# Designing an antibody against the GIY-YIG domain of UvrC

A tyrosine on a helix provided the only aromatic side chain of this binding site, which also took in neighbouring strands and a second helix. The target was the GIY-YIG domain of UvrABC system protein C from *Chlamydia trachomatis* serovar A, and the binder was an antibody Fv. All structures and binding effects described here were computed, not measured.

Target sequence: SSPGVYLMKDSQGTVLYVGKAKNLRNRLSSYLQKKGDSRKRIPFLMKKTTDIDTIVVSNETEAILLENNLIKKYQPRYNV

Starting antibody: VH: QVQLQQSDAELVKPGASVKISCKASGYDITKSIMHWVKQKPEQGLEWIGYIYPIVDLIKYNEKFKGKATLTADKSSSTAYMQLNSLTSEDSAVYFCKMSIKGYWGQGTTLTVSS VL: DIVMTQSQKFMSTSLGNRVSVTCKASQNVFSNVAWFQQKPGQSPKTLIYSATYRASGVPDRFTGSGSGTDFTLTINNVQSEDLAEYFCQQKGLEPLTFGGGTKLEIK

The two are predicted to dock like this:
């Protein structure tokens, strides 16, 4: 599919996590369906996330570059 | 408190251009994706595109390519949408919308009258 | 483009009732659907994102359900302030597209 980048944000608009996906539609559904997952990092992120933004790109290379740029600019708490 | 304040209603003639502004208070709009949406009277909503200034990204619905031009001014925390070559089909209410939390501007009514 | 169809343009109900607004996507959008409320003369307000999650400040009597192509916004215990038009939107594939809206009235 639809390669792209997603940004998980809290109620104040703070970017908590930036990720990329080959299929944005599947990735968003997967994350939200796993809300309450027992893994500590995933549950904390899901508990804080109140909105998710997506950016569709033309190919996976663009997704990698955009993801890296956004991580540099936002320094999200939940990205390594 | 984020608020999005749009410019006043416009009455213009066919063929003209108009530039609608959307000024954010309480937030730096250059750090958010700003969407633009068209709503014709008694009809639904239509997505025009978005601008994401922090990464210099602009996307348009193909239907609006050439019709709409999106820009942003960091110093005034203001997003702009210019609509060109106006026709009666462009008469509508136009909204700016931040992607975060669904904050919407109050809308700008554009009337294109011959 | 993905067409979002809200088959009922008008719905009528009484205070305290339960109503369901439906929305059908022309192709699979997974759970990438949002619901908006628009009262007369006002801008839209986000109610539900990602099909089932309430936006901040939205009363719990609003619930979203569905995935794939069929989506529902359910309003329990309808209040007078719920008199509005309700729109669905898919956000998974560009261009982003909206349903045609469903106007809710109280008899």
């Amino acid at each position: 599919s639809s390669p792209g980048v997603y940004l998980m944000k809290d109620s104040q608009g703070t970017v908590l996590y930036v990720g990329k996906a080959k299929n944005l539609r599947n990735r968003l559904s997967s994350y939200l369906q796993k809300k309450g997952d027992s893994r500590k990092r995933i549950p904390f992120l899901m508990k804080k996330t109140t909105d998710i933004d997506t950016i569709v790109v033309s190919n996976e290379t663009e997704a990698i570059l955009l993801e890296n740029n956004l991580i540099k600019k936002y320094q999200p708490r939940y990205n390594v | 408190q984020v608020q999005l304040q749009q410019s006043d209603a416009e009455l213009v003639k066919p063929g003209a251009s108009v530039k609608i502004s959307c000024k954010a208070s309480g937030y730096d709009i250059t750090k958010s994706i700003m969407h633009w949406v068209k709503q014709k009277p008694e009809q639904g909503l239509e997505w025009i595109g978005y601008i994401y200034p922090i990464v210099d990204l602009i996307k348009y619905n193909e239907k609006f390519k050439g019709k709409a031009t999106l820009t942003a001014d960091k110093s005034s925390s203001t997003a702009y949408m210019q609509l060109n070559s106006l026709t009666s089909e462009d008469s509508a209410v136009y909204f700016c919308k931040m992607s975060i939390k669904g904050y919407w501007g109050q809308g700008t009514t554009l009337t294109v009258s011959s | 483009d993905i067409v979002m169809t809200q088959s009922q343009k008008f719905m009528s109900t009484s205070l305290g009732n339960r109503v369901s607004v439906t929305c059908k996507a022309s192709q699979n959008v997974f759970s990438n659907v949002a619901w908006f409320q628009q009262k007369p003369g006002q801008s839209p307000k986000t109610l539900i994102y990602s099909a089932t999650y309430r936006a901040s400040g939205v009363p719990d009597r609003f619930t979203g359900s569905g995935s794939g192509t069929d989506f529902t916004l359910t309003i329990n215990n309808v209040q007078s302030e719920d008199l509005a038009e309700y729109f669905c939107q898919q956000k998974g594939l560009e261009p982003l597209t909206f349903g045609g809206g469903t106007k809710l009235e109280i008899k």

Residues are numbered sequentially along each chain, not by an antibody convention. At the start, the heavy chain met target Tyr74, Leu70 and the strand around Ile55, while the light chain reached the helix bearing target Arg25 and Leu32. Each variant was built on, and compared with, the best design so far, called the template.

## Variant 1

Swapping light-chain Ser31 to Ile left predicted binding unchanged. In CDR-L1, serine had only grazed target Ser29, whereas isoleucine packed against target Leu32. The pairing was chemically sensible but apparently worth little, and the template kept serine.

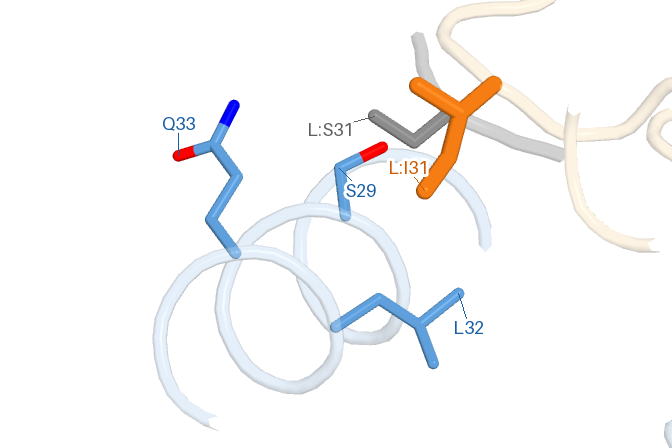
Light-chain Ser31 to Ile beside target Ser29, Leu32 and Gln33, with the old side chain gray, the new one orange and target residues blue. Each close-up shows one of several predicted models, with close polar atoms joined by dashes; the text follows the consensus of the predictions, so the two can differ.

## Variant 2

Heavy-chain Leu57 to Gly reduced predicted binding. This CDR-H2 leucine had rested on target Ile55, and without it no reliable pose emerged. Glycine has no side chain and loosens a backbone, so it probably uncovered the isoleucine and may have unsettled the loop.

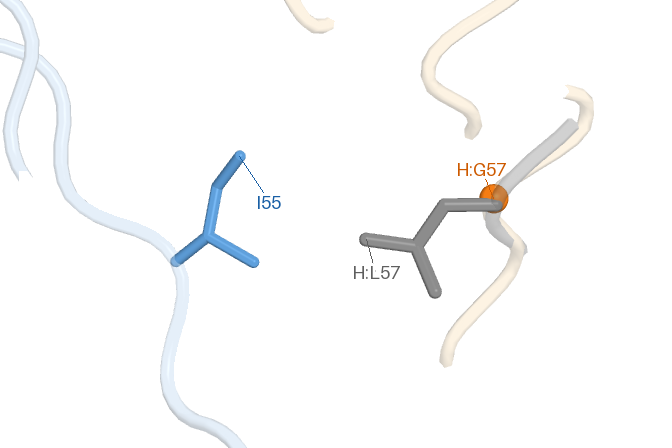
Heavy-chain Leu57 to Gly near target Ile55, superimposed on the template's pose.

## Variant 3

With light-chain Phe30 to Leu, computed binding held level. The CDR-L1 ring had lain against target Arg25 and Asn26, while leucine met Leu28 of the same helix. One contact seemingly compensated for the other, and the swap was not kept.

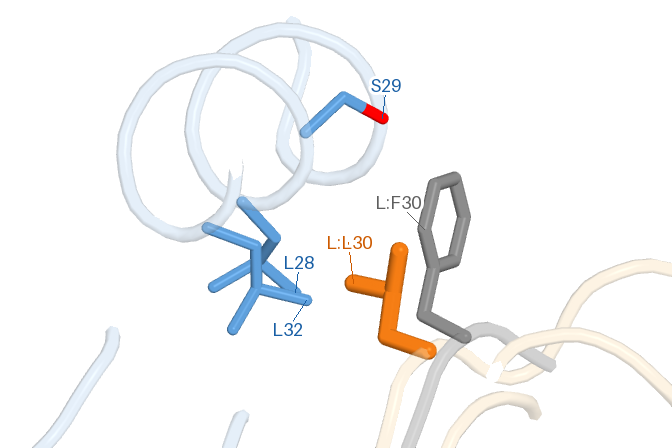
Light-chain Phe30 to Leu near target Leu28, Ser29 and Leu32, with the template superimposed on the new pose.

## Variant 4

Heavy-chain Tyr52 to Met, together with heavy-chain Ile100 to Lys, scored below the template in predicted binding. The CDR-H2 tyrosine had touched target Ile55, Leu70 and Tyr74, hydrogen-bonding to the last. In CDR-H3, isoleucine had packed on target Lys9 and Gly13, so its replacement may have brought like charges together. The complex could not be modelled reliably, and neither swap could be singled out.

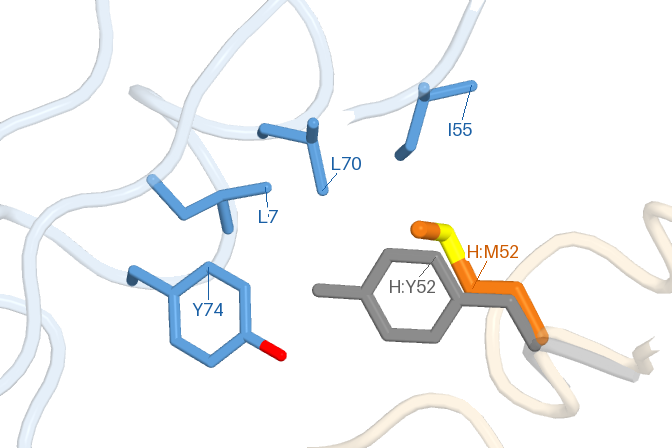
Heavy-chain Tyr52 to Met among target Ile55, Leu70 and Tyr74, superimposed on the template's pose.

## Variant 5

Light-chain Ser31 to Thr made no difference to predicted binding. Threonine brushed target Leu32 as well as Ser29 but engaged neither firmly. Like the isoleucine result, this suggested a tolerant position at the rim of the interface.

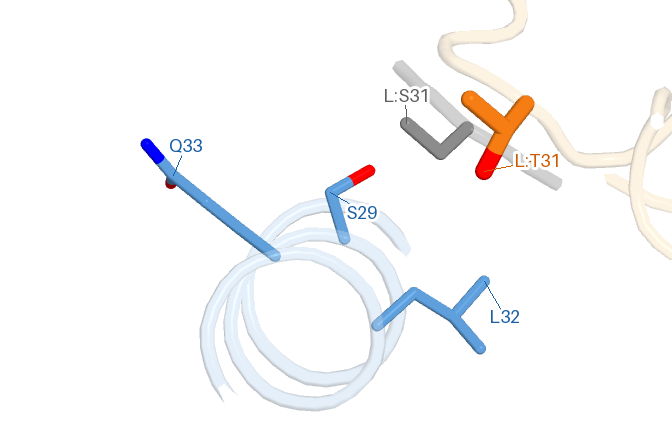
Light-chain Ser31 to Thr beside target Ser29, Leu32 and Gln33.

## Variant 6

Computed binding went down with light-chain Tyr53 to Asp. The CDR-L2 tyrosine had hydrogen-bonded to the backbone of target Leu32 and lain against Lys35. Aspartate might have attracted that lysine, but it lacked the ring's reach and surface, a plausible reason why no dependable pose was found.

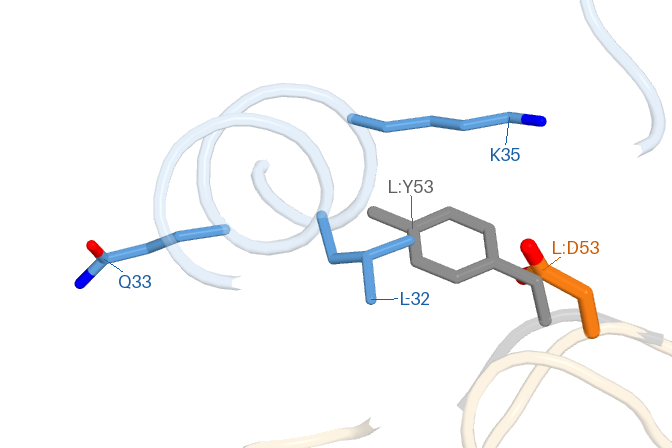
Light-chain Tyr53 to Asp near target Leu32, Gln33 and Lys35.

## Variant 7

Light-chain Phe30 to Asp scored level with the template in predicted binding. Packing on target Arg25 and Asn26 gave way to a faint touch on Ser1, while the backbone of light-chain Gly92 gained a hydrogen bond to target Ser2. The ring appeared dispensable in this template, although aspartate offered no advantage.

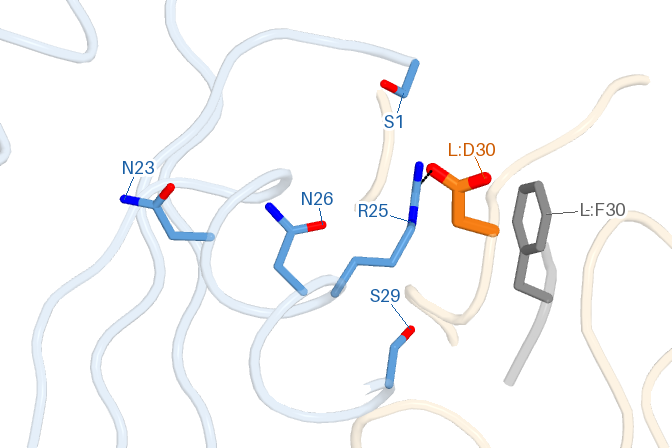
Light-chain Phe30 to Asp near target Ser1, Arg25 and Asn26.

## Variant 8

Predicted binding was unchanged by light-chain Tyr49 to His. This framework tyrosine had packed on target Thr50 and Asp51 and hydrogen-bonded to the Thr50 backbone. Histidine retained only the Thr50 packing, which suggested that a smaller ring could suffice. Tyrosine stayed in the template.

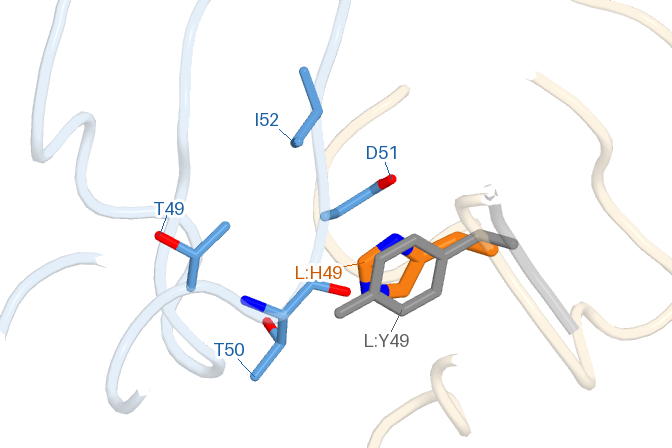
Light-chain Tyr49 to His beside target Thr50 and Asp51.

## Variant 9

Combining heavy-chain Tyr27 to His with heavy-chain Val55 to Leu reduced predicted binding. Tyr27, in CDR-H1, had scarcely reached target Gly13, whereas Val55, in CDR-H2, had fitted against target Leu66 and Leu70. Leucine may have crowded that helix, or histidine may have disturbed CDR-H1. With no trustworthy pose, the cause remained open.

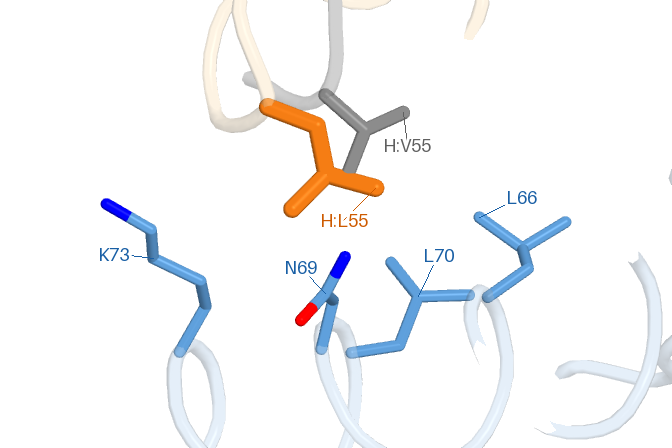
Heavy-chain Val55 to Leu against target Leu66, Asn69 and Leu70.

## Variant 10

Heavy-chain Ser99 to Asp and light-chain Tyr53 to Ile together lowered computed binding. The CDR-H3 serine had hydrogen-bonded to target Asp53, so an aspartate there risked repulsion. Isoleucine could not reproduce the tyrosine's hydrogen bond to the backbone of target Leu32. Either change might explain the lack of a reliable pose.

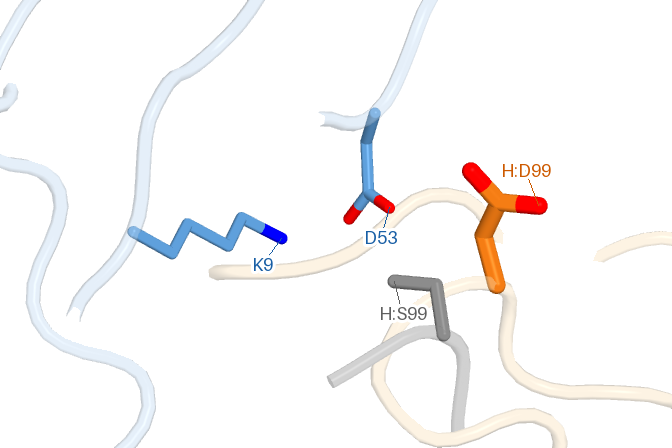
Heavy-chain Ser99 to Asp near target Lys9 and Asp53.

## Variant 11

Light-chain Gly92 to Leu greatly improved predicted binding and gave a new template. In CDR-L3, glycine had just grazed target Arg25, whereas the leucine's backbone hydrogen-bonded to target Thr54. Leucine restricts a backbone more than glycine does, and may have steadied the loop against the strand.

The wider interface shifted too. Light-chain Gln27 gained a hydrogen bond to target Arg25, light-chain Tyr49 formed a new one with target Thr50, and heavy-chain Val55 met target Asn69. Heavy-chain Ile33 lost its packing on target Asp53 and Ile55, and heavy-chain Ile100 left target Gly13.

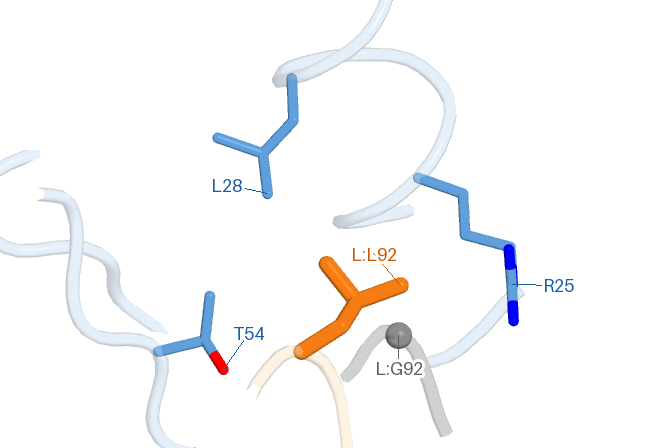
Light-chain Gly92 to Leu near target Arg25, Leu28 and Thr54.

## Variant 12

Made alone, light-chain Tyr53 to Ile sent computed binding sharply down. In this template the tyrosine packed on target Thr50, but isoleucine found no stable partner. Light-chain Tyr49 also lost its Thr50 hydrogen bond and Asp51 packing, and light-chain Ser50 lost its bond to target Asp51. Some heavy-chain packing returned without making up the loss. The ring therefore seemed to support its neighbours' contacts as well as its own.

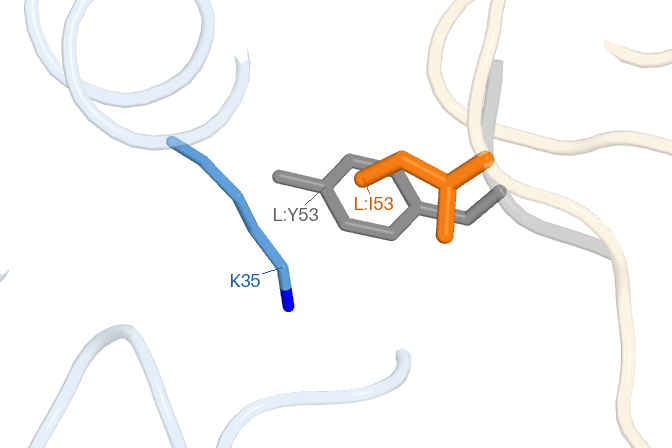
Light-chain Tyr53 to Ile near target Lys35, with the template superimposed on the new pose.

## Variant 13

Light-chain Phe30 to Gly, paired with light-chain Ser50 to Asp, scored far below the template in predicted binding. Phe30 had by now covered target Arg25, Ser29 and Leu32, and the CDR-L2 serine had hydrogen-bonded to target Asp51 and the Thr50 backbone. The pair removed packing and set one acid beside another. Both could have contributed, and no convincing pose remained.

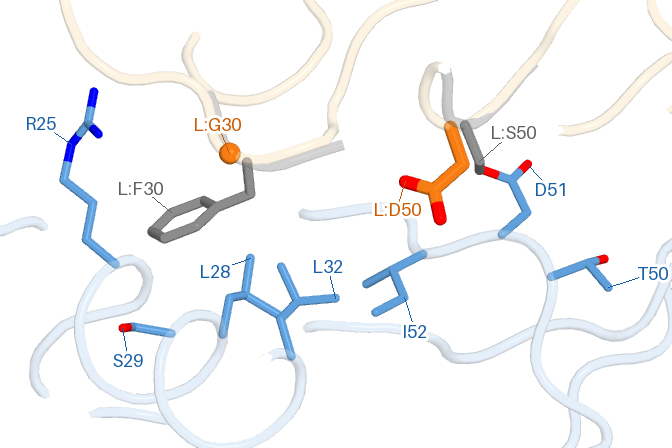
Light-chain Phe30 to Gly and Ser50 to Asp near target Arg25, Leu32, Thr50 and Asp51, superimposed on the template's pose.

## Variant 14

Predicted binding was greatly reduced by heavy-chain Ile54 to Phe with light-chain Lys91 to Phe. The CDR-H2 isoleucine had packed on target Lys73 and Tyr74, and the CDR-L3 lysine had formed salt bridges with target Asp51 and Asp53. Leaving those acids without their positive partner was a likely cost, though crowding at heavy-chain position 54 could not be excluded. The pose was uncertain.

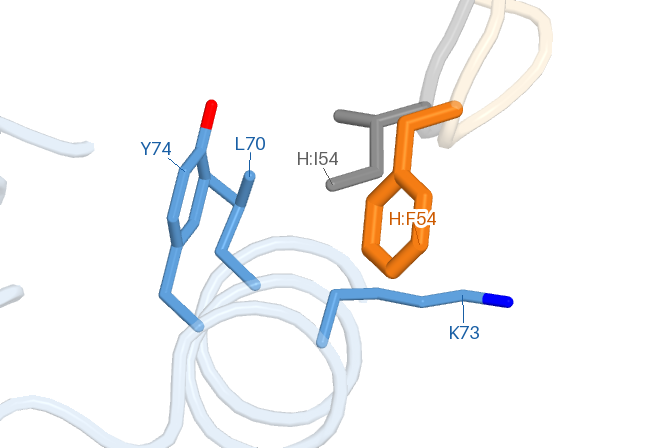
Heavy-chain Ile54 to Phe near target Leu70, Lys73 and Tyr74, superimposed on the template's pose.

## Variant 15

Heavy-chain Tyr52 to Leu with light-chain Asn32 to Leu improved predicted binding, and both entered the template. The heavy-chain leucine only skimmed target Ile55, Leu70 and Tyr74, giving up the tyrosine's hydrogen bond. In CDR-L1, asparagine had lightly touched target Leu28 and Ile52, whereas leucine packed on target Leu32, a better chemical match for that nonpolar patch.

Heavy-chain Ile33 and Ile100 regained target Asp53 and Gly13, respectively, and heavy-chain Lys101 hydrogen-bonded to target Gln12. Light-chain Tyr49 lost its bond to target Thr50. The credit could not be divided, but heavy-chain Tyr52 was evidently replaceable in this combination.

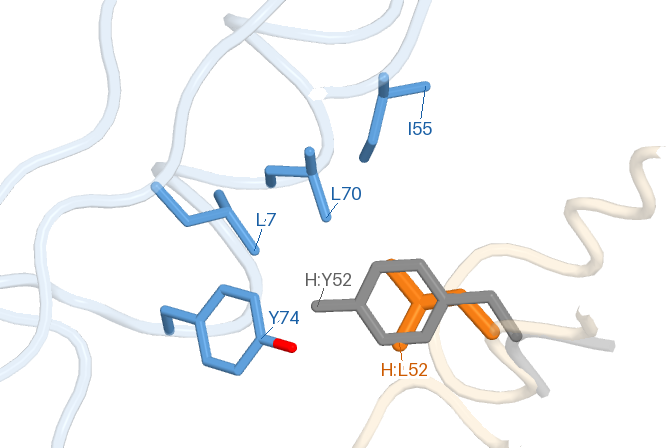
Heavy-chain Tyr52 to Leu among target Ile55, Leu70 and Tyr74.

## Variant 16

Computed binding went up with heavy-chain Ile33 to Phe and light-chain Phe30 to Val, and both were carried forward. In CDR-H1, isoleucine had packed only on target Asp53, while the broader ring also covered Leu7 and Ile55. Valine kept target Arg25, Ser29 and Leu32, and exchanged Gln33 for Leu28. Both swaps thus reached more nonpolar surface, a plausible shared source of the gain.

Light-chain Tyr53 also hydrogen-bonded to target Lys35, light-chain Asn28 packed on target Arg25, and heavy-chain Lys31 packed on target Tyr74. Light-chain Leu32 lost its packing on target Leu32.

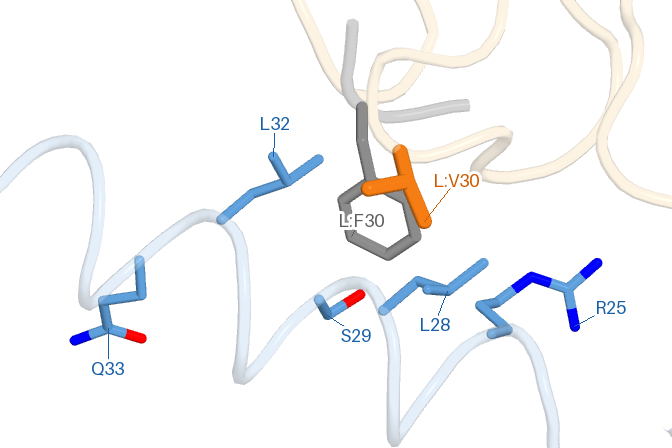
Light-chain Phe30 to Val against target Arg25, Leu28, Ser29 and Leu32.

## Variant 17

Light-chain Leu92 to Phe with light-chain Leu93 to Ser left predicted binding about the same, and neither was kept. Phenylalanine preserved the backbone bond to target Thr54 and the packing on Arg25, and added Leu24. Serine gave up target Ser2 and merely brushed Thr54 and Val56. Packing lost elsewhere, on target Leu7, Gly13 and Arg25, may have offset the new contact.

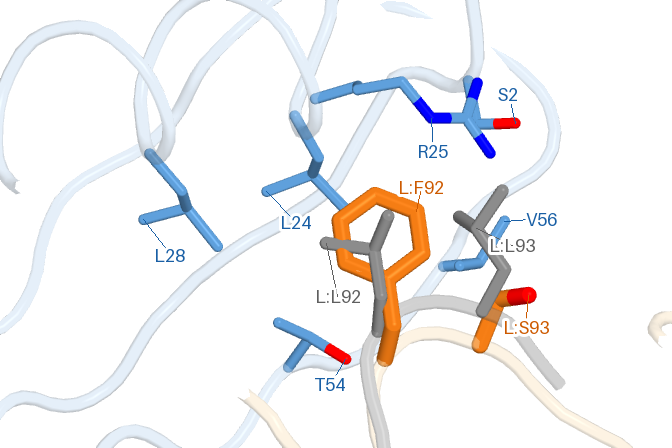
Light-chain Leu92 to Phe and Leu93 to Ser near target Ser2, Leu24, Arg25 and Thr54.

## Variant 18

Light-chain Gln27 to Thr did not move computed binding. The CDR-L1 glutamine had hydrogen-bonded to target Arg25, which the shorter threonine hardly reached. That bond was probably worth little, as is common where water competes. The template stood.

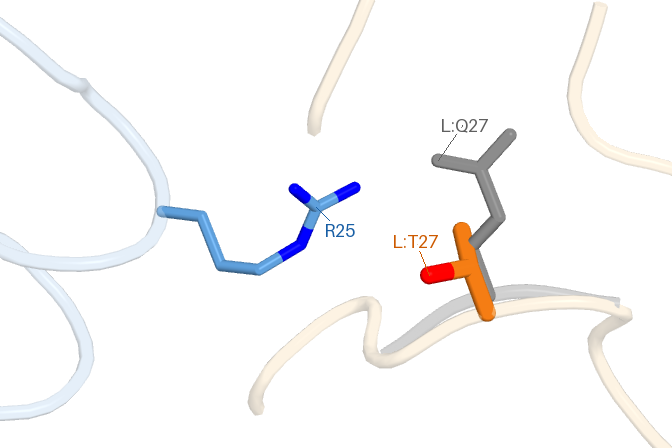
Light-chain Gln27 to Thr beside target Arg25.

## The resulting design

Variant 16 was the best overall, with a confidently modelled interface and predicted binding far above that of the start. It carried heavy-chain Ile33 to Phe and Tyr52 to Leu, and light-chain Phe30 to Val, Asn32 to Leu and Gly92 to Leu.

Final antibody: VH: QVQLQQSDAELVKPGASVKISCKASGYDITKSFMHWVKQKPEQGLEWIGYILPIVDLIKYNEKFKGKATLTADKSSSTAYMQLNSLTSEDSAVYFCKMSIKGYWGQGTTLTVSS VL: DIVMTQSQKFMSTSLGNRVSVTCKASQNVVSLVAWFQQKPGQSPKTLIYSATYRASGVPDRFTGSGSGTDFTLTINNVQSEDLAEYFCQQKLLEPLTFGGGTKLEIK

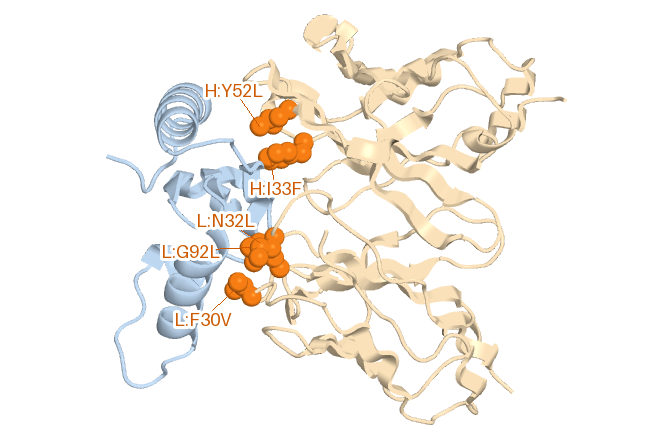
The final complex, with the target pale blue, the binder pale orange and side chains that differ from the start shown as orange spheres.

## What the target wanted

The predictions favored a light chain anchored along the target strand from Thr50 to Thr54. Light-chain Leu92 gave the clearest gain, with a backbone bond to Thr54 and, in the final design, packing on Arg25. Phenylalanine kept both contacts. Light-chain position 53 was best left as tyrosine. The acidic pair of target Asp51 and Asp53 was met by positive light-chain Lys91, with the small hydroxyl of light-chain Ser50 also bonding to Asp51.

Around this polar centre, the models favored nonpolar side chains. Heavy-chain Leu57 and Phe33 covered target Ile55, heavy-chain Ile54 and Val55 met the Tyr74 helix, and light-chain Val30 and Leu32 met target Leu28 and Ile52, respectively. Of these, only Leu57 was supported by a swap made alone. Light-chain positions 27, 31 and 49 tolerated the changes tried.

The predictions argued against glycine at heavy-chain position 57 and against aspartate or isoleucine at light-chain position 53. More tentatively, since the evidence came from paired swaps, they disfavored acids facing the target's aspartates, loss of light-chain Lys91, and larger side chains against the Tyr74 helix.